# Editing a minibinder against a Bacillales phosphoglycerate mutase

The target was phosphoglycerate mutase from Bacillales, possibly a single domain of it: MDEIDILNKEAIKTDLALIKSCLRLINQTVTLSKRRGETFNASENEEIHMLISKIDRDLHKIKVNIQYETKHTN

The starting binder had 86 residues: SSEEIDEIIEILLRGQPESPEDINRIIDIVEDPGSSRIDKISRLLRIILRDESTVLAGALALRFLLTGDAAGAARVRRILRRAAAR

Structure prediction before any mutation:
């Protein structure tokens, strides 16, 4: 049974909150784009890609926190 | 890489299960042939942000919708379906 330890669950919860923040910002951009005509302009595409990259970095941090064999807690 | 991030999300979904009902709705949105990409993204975000119970599945689907990588489609679909079936 592969489960995440309780301490790792709290760290993952924190990183998920960061991801939620990025998703909220993406939602704001999507909402504005839909009001204008339901296509993303170049600036909106760039902002969305930047926010997705931040989500990817946060997911990578969670991976590091989960990989207990490659990293010992000190 | 996209594959590496998808793998991370798969691992996290095993440890922090998300609502099967909401994941199935996400799958339906992603696979709907009749809706535009912006409509799919908008609907997806509404599910994810309503009660924040499907952040991981939502992030996986959103990343797929924005990249459109055909090689990733089967992997994304498999991960979501396994998560919904738990």
């Amino acid at each position: 049974m592969d489960e995440i330890d309780i301490l790792n669950k709290e760290a993952i919860k924190t990183d998920l909150a960061l991801i939620k923040s990025c998703l909220r910002l993406i939602n704001q951009t999507v909402t504005l784009s839909k009001r204008r005509g339901e296509t993303f302009n170049a600036s909106e595409n760039e902002e969305i890609h930047m926010l997705i990259s931040k989500i990817d970095r946060d997911l990578h941090k969670i991976k590091v926190n989960i990989q207990y064999e490659t990293k010992h807690t000190n | 890489s996209s594959e590496e991030i998808d793998e991370i999300i798969e691992i996290l979904l095993r440890g922090q299960p998300e609502s099967p009902e909401d994941i199935n709705r996400i799958i339906d949105i992603v696979e709907d042939p009749g809706s535009s990409r912006i409509d799919k993204i908008s609907r997806l975000l509404r599910i994810i942000l309503r009660d924040e119970s499907t952040v991981l599945a939502g992030a996986l689907a959103l990343r797929f919708l924005l990249t459109g990588d055909a090689a990733g489609a089967a992997r994304v679909r498999r991960i979501l379906r396994r998560a919904a079936a738990r």

The site was almost entirely helical. Hydrophobic target residues, including Leu23, Ile26, Val30, Ile52 and Leu59, lay among polar ones such as Lys34, Asp56 and His60, and a loop supplied Phe40. The binder met this surface with helices 1, 3 and 4.

Every structure and outcome here came from computation, and nothing was measured. Each candidate was made from, and compared with, the baseline, meaning the best design up to that point.

## Histidine in place of Gly15, serine in place of Asp39

In binder helix 1, Gly15 only grazed target Lys9, while Asp39 in helix 3 formed a salt bridge with target Lys34. The pair of edits was predicted to improve binding greatly and entered the baseline.

His15 rested against target Ile66, Ser39 had no lasting partner, and binder Ile41 reached target Phe40. The added packing may have outweighed the lost salt bridge, though neither edit was tested alone.

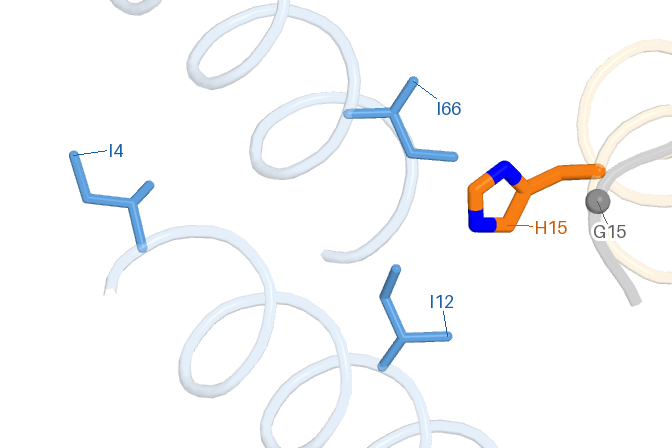
Histidine (orange) in place of Gly15 (gray), with target Ile4, Ile12 and Ile66 in blue. Here and below, any dashes link polar atoms that lie close in one sampled model; some don't hold up in repeat predictions, and the text doesn't count them.

## Tyrosines in place of Ile5 and Gln16

Binder Ile5, in helix 1, touched target Asp56 and His60; the loop residue Gln16 brushed target Ile12 and Leu16. This candidate ranked far worse and was dropped. No reliable bound arrangement emerged, so crowding by either ring was only a possibility.

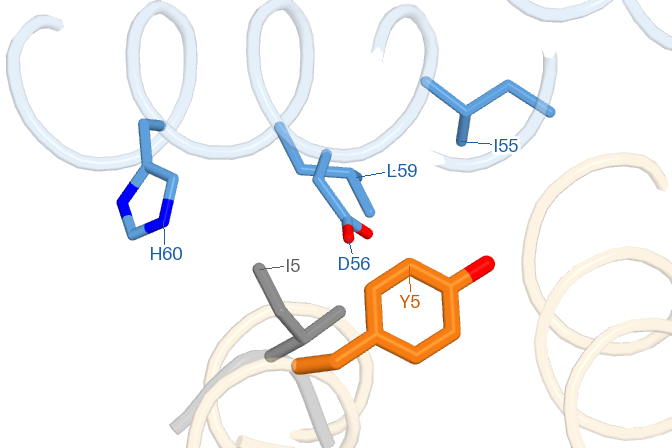
Tyrosine in place of Ile5, with target Asp56, Leu59 and His60.

## Alanine in place of Ile38, tyrosine in place of Arg63

Ile38 in binder helix 3 lay against target Lys34, Glu38, Thr39 and Phe40, and Arg63 in helix 4 paired with target Asp56. Predicted affinity decreased sharply, and the baseline stood. The binder's placement became uncertain, perhaps because the edits removed both hydrophobic bulk and a complementary charge.

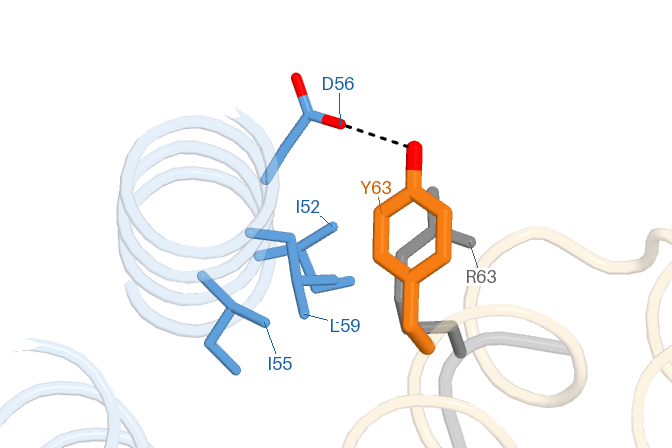
Tyrosine in place of Arg63, with target Ile52, Ile55 and Asp56.

## Alanine in place of Ile38, leucine in place of Ser42

Ser42 sat one turn from Ile38 in binder helix 3, and both touched target Lys34. The combination was computed to be highly unfavorable and was set aside. The complex could not be modelled with confidence; apparently, extra bulk at one position did not offset trimming the other.

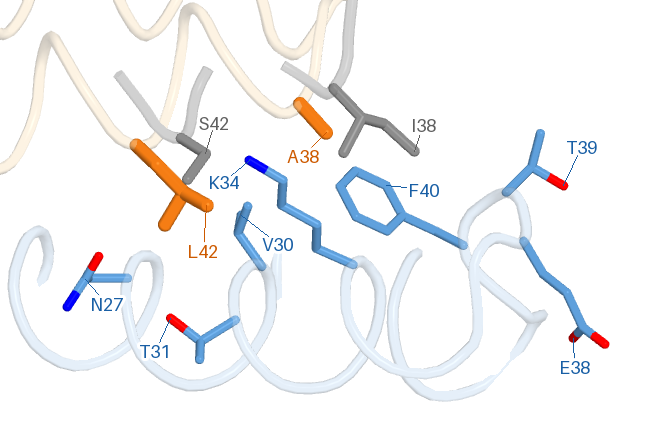
Alanine and leucine in place of Ile38 and Ser42, with target Val30, Lys34 and Phe40.

## Valine in place of Leu49

From binder helix 3, Leu49 reached target Leu23, Arg24 and Asn27. Valine was expected to reduce affinity substantially, so leucine stayed.

Of those partners, valine kept only Asn27, probably because it is one carbon shorter. Elsewhere, binder Ile8 lost target His60, and gains such as a salt bridge from binder Glu4 to target Lys63 did not compensate.

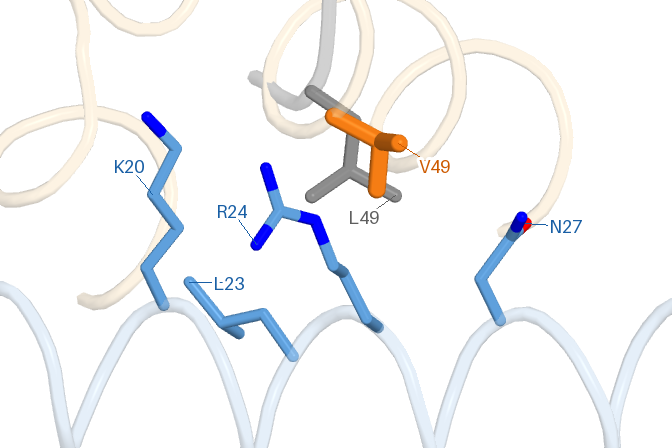
Valine in place of Leu49, with target Leu23, Arg24 and Asn27.

## Leucine in place of Ile8, tryptophan in place of Ser42

Ile8 in binder helix 1 nestled against target Leu59, His60 and Lys63, while binder Ser42 met target Lys34. The candidate ranked far worse and was discarded. With no trustworthy complex to inspect, leucine's different branching and tryptophan's bulk both remained suspects.

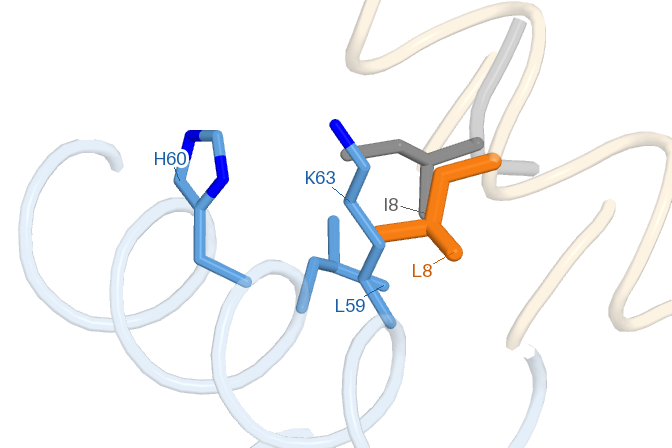
Leucine in place of Ile8, with target Leu59, His60 and Lys63.

## Asparagine in place of Ile8

This edit put a polar amide where binder Ile8 had met target Leu59, His60 and Lys63. It was predicted to impair binding severely, and isoleucine was retained. No dependable placement resulted, suggesting that this position needed hydrophobic packing: burying an amide without hydrogen-bond partners is costly.

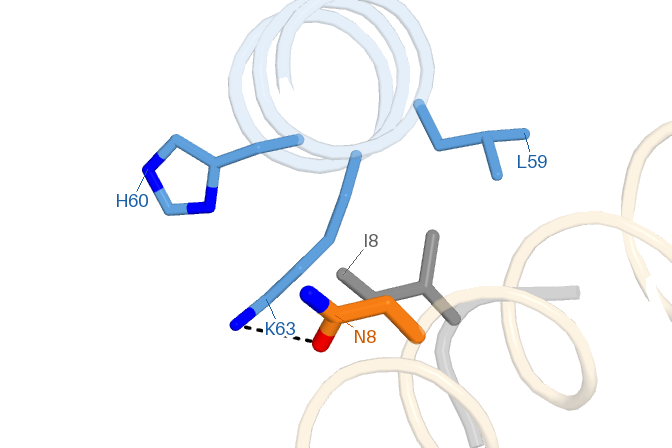
Asparagine in place of Ile8, with target Leu59, His60 and Lys63.

## Arginine in place of Leu45, proline in place of Leu56

Leu45 in binder helix 3 contacted target Leu23, Ile26, Asn27 and Val30; Leu56 in helix 4 touched target Leu16. Predicted affinity decreased steeply, and neither edit was kept. The bound geometry was unresolved, but a charge in a hydrophobic patch or a helix-breaking proline could each have been responsible.

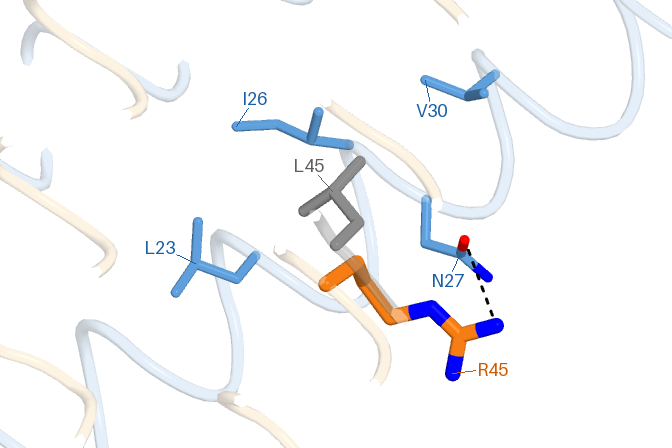
Arginine in place of Leu45, with target Leu23, Ile26, Asn27 and Val30.

## Alanine in place of Leu12, arginine in place of Leu66

Leu12 in binder helix 1 covered target Ile62 and Ile66, and Leu66 in helix 4 met target Phe40, Ile48 and Ile52. Computed to be strongly unfavorable, these edits were rejected. No convincing complex formed in the prediction, plausibly because two hydrophobic patches lost suitable partners.

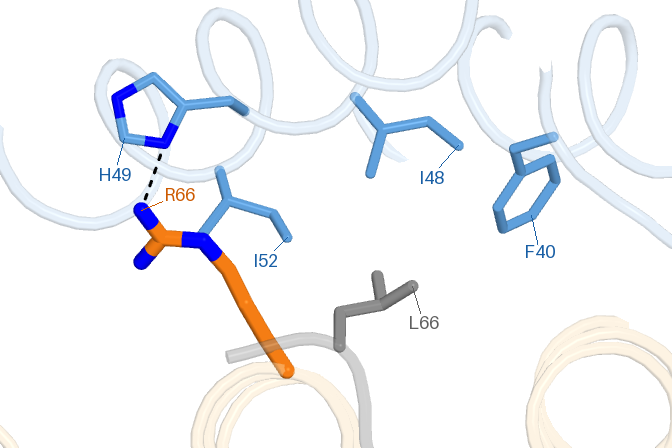
Arginine in place of Leu66, with target Phe40, Ile48 and Ile52.

## Tryptophans in place of Ile41 and Ser42

In binder helix 3, Ile41 touched target Val30 and Phe40, and its neighbor Ser42 touched target Lys34. The candidate ranked far worse, leaving the baseline unchanged. Its placement was unreliable; two adjacent indole rings may have needed more room than was available.

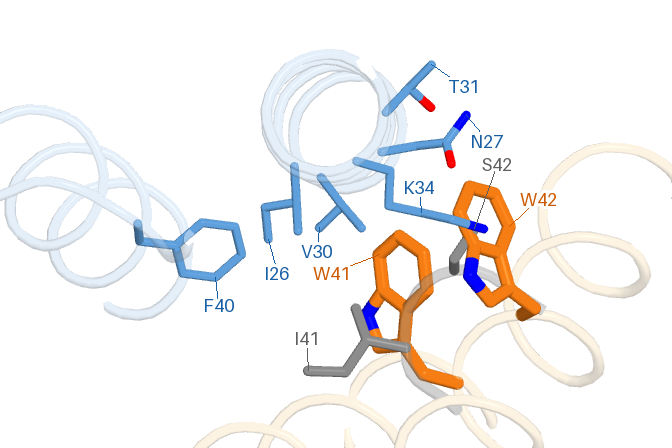
Tryptophans in place of Ile41 and Ser42, with target Val30, Lys34 and Phe40.

## Asparagine in place of Ile5

Binder Ile5 leaned on two polar target residues, Asp56 and His60. Asparagine was expected to reduce affinity and was not adopted.

Asn5 hydrogen-bonded to target Asp56 and touched target Leu59, but binder Glu4 lost target His60 and binder Leu49 lost target Leu23. The hydrogen bond seemingly did not repay the lost packing.

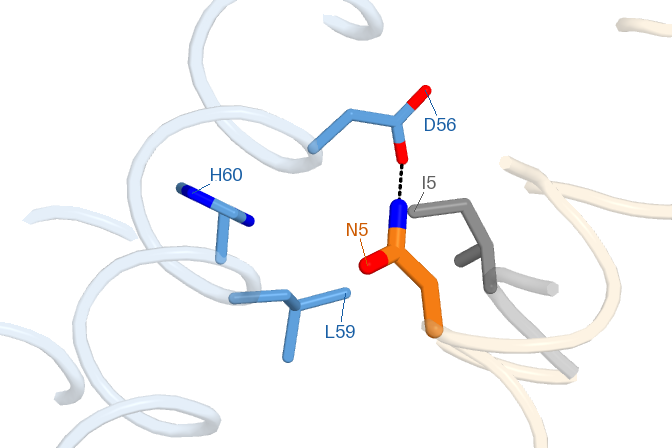
Asparagine in place of Ile5, with target Asp56, Leu59 and His60.

## Tyrosine in place of Ala59

Ala59, in binder helix 4, made no consistent contact with the target. With tyrosine, predicted affinity increased, and this candidate became the baseline.

Tyr59 packed against target Leu23, Ile55 and Leu59 and hydrogen-bonded to target Asp56. A ring tipped with a hydroxyl likely suited this mixed surface well enough to offset some contacts lost by binder Glu4, Ile5 and Ile38.

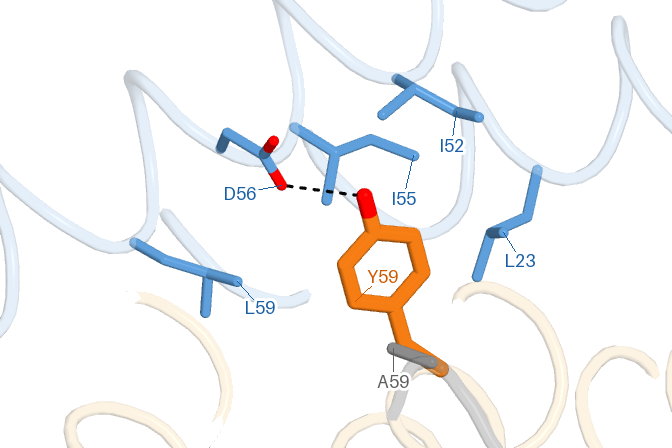
Tyrosine in place of Ala59, with target Leu23, Ile55, Asp56 and Leu59.

## Tyrosine in place of Leu62

One turn along binder helix 4, Leu62 only skimmed target Leu23. The edit was predicted to impair binding markedly and was dropped.

Tyr62 gained target Leu23 and Ile26, but binder Leu66 lost target Phe40 and Ile48. The ring may have won its own contacts at a neighbor's expense.

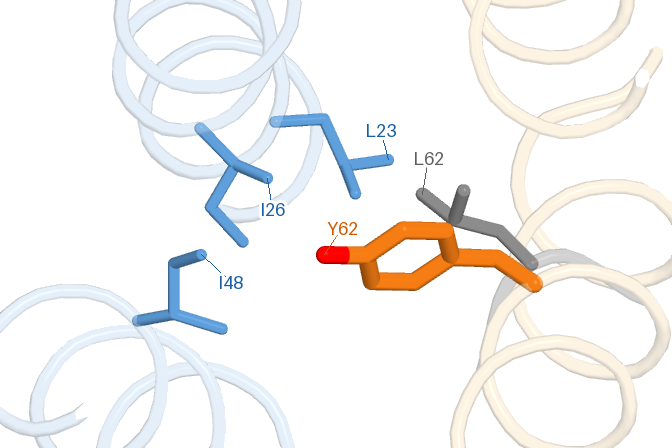
Tyrosine in place of Leu62, with target Leu23, Ile26 and Ile48.

## Isoleucines in place of Gln16 and Val55

Binder Gln16, in a loop, lightly touched target Ile12 and Leu16; Val55 in helix 4 grazed target Leu16, Ile19 and Lys20. The candidate ranked better, and both edits were carried forward.

Binder Ile16 settled against target Ile66, and binder Ile38 gained target Val30. Binder Ile55 still made only glancing contacts, now including target Leu23. Greater hydrophobic coverage was a plausible reason, but the two contributions could not be separated.

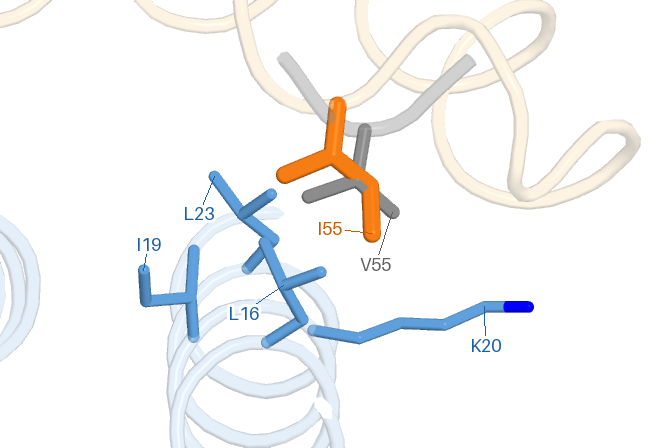
Isoleucine in place of Val55, with target Leu16, Ile19, Lys20 and Leu23.

## Alanines in place of Ile38 and Tyr59

Binder Ile38 now touched target Val30, Lys34 and Phe40, while binder Tyr59 engaged target Ile55, Asp56 and Leu59. Shortening both was computed to be very unfavorable, and the baseline held.

Neither alanine maintained a contact, and binder Ser42 and Leu45 also lost packing. The methyl groups were presumably too short to reach the target.

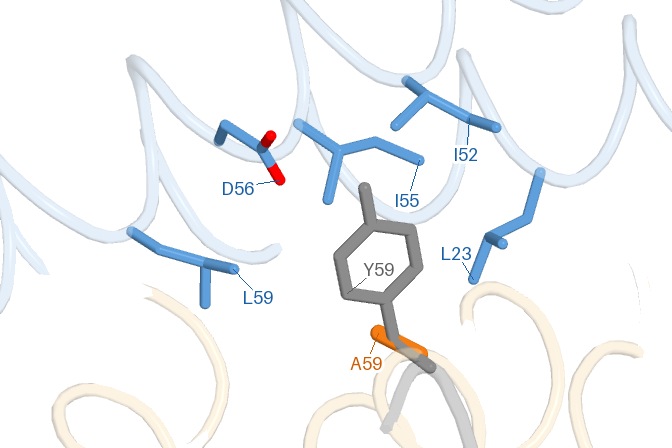
Alanine in place of Tyr59, with target Ile55, Asp56 and Leu59.

## Tyrosine in place of Ile8, tryptophan in place of Tyr59

Both binder residues touched target Leu59; Ile8 also met target His60 and Lys63, and Tyr59 met target Ile55 and Asp56. The edits were expected to reduce affinity greatly and were not kept.

Trp59 preserved the hydrogen bond to target Asp56 and added target Leu23, Ile26 and Ile52, whereas Tyr8 lost target Leu59. That loss or crowding may have mattered, but the contacts did not settle the cause.

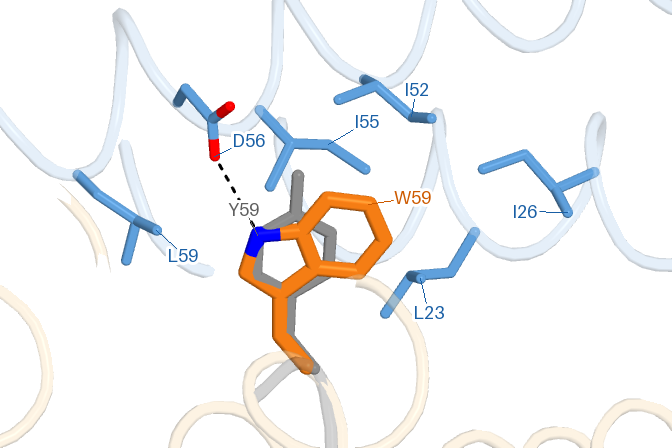
Tryptophan in place of Tyr59, with target Leu23, Ile26, Ile52 and Asp56.

## The best design and what the target favored

The best design ranked far better than the start, carrying His15, Ile16, Ser39, Ile55 and Tyr59, and its interface was confidently predicted: SSEEIDEIIEILLRHIPESPEDINRIIDIVEDPGSSRISKISRLLRIILRDESTILAGYLALRFLLTGDAAGAARVRRILRRAAAR

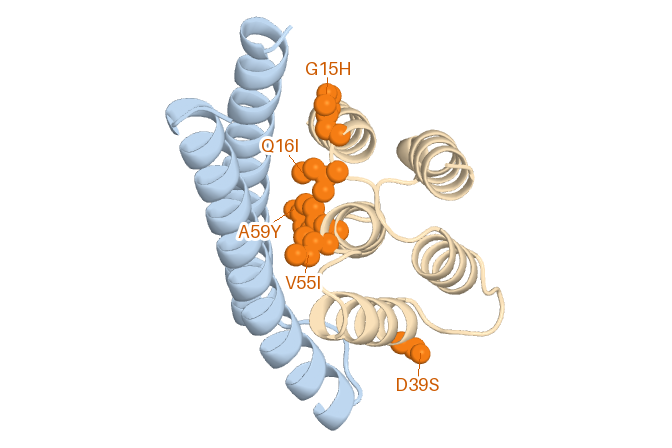
The final complex, with the target pale blue, the binder pale orange and side chains differing from the start as orange spheres.

The predictions favored a largely aliphatic binder face. Ile5, Ile8, Ile9 and Leu12 followed the target helix from Asp56 to Lys63, and binder His15 and Ile16 extended the coverage to target Ile66. Binder Ile38, Ile41, Leu45 and Leu49 covered the target from Lys20 to Phe40, while binder Leu66 met the patch around target Ile48. Among these, single edits supported isoleucine over asparagine at positions 5 and 8, and leucine over valine at 49.

Around target Asp56, the predictions favored tyrosine at binder position 59, combining packing with a hydrogen bond, alongside the salt bridge from binder Arg63. They disfavored tyrosine at position 62. On the weaker evidence of paired edits, they also argued against trimming binder Leu12 or Ile38, enlarging Ile41 or Ser42, charging Leu45 or Leu66, or putting proline into helix 4.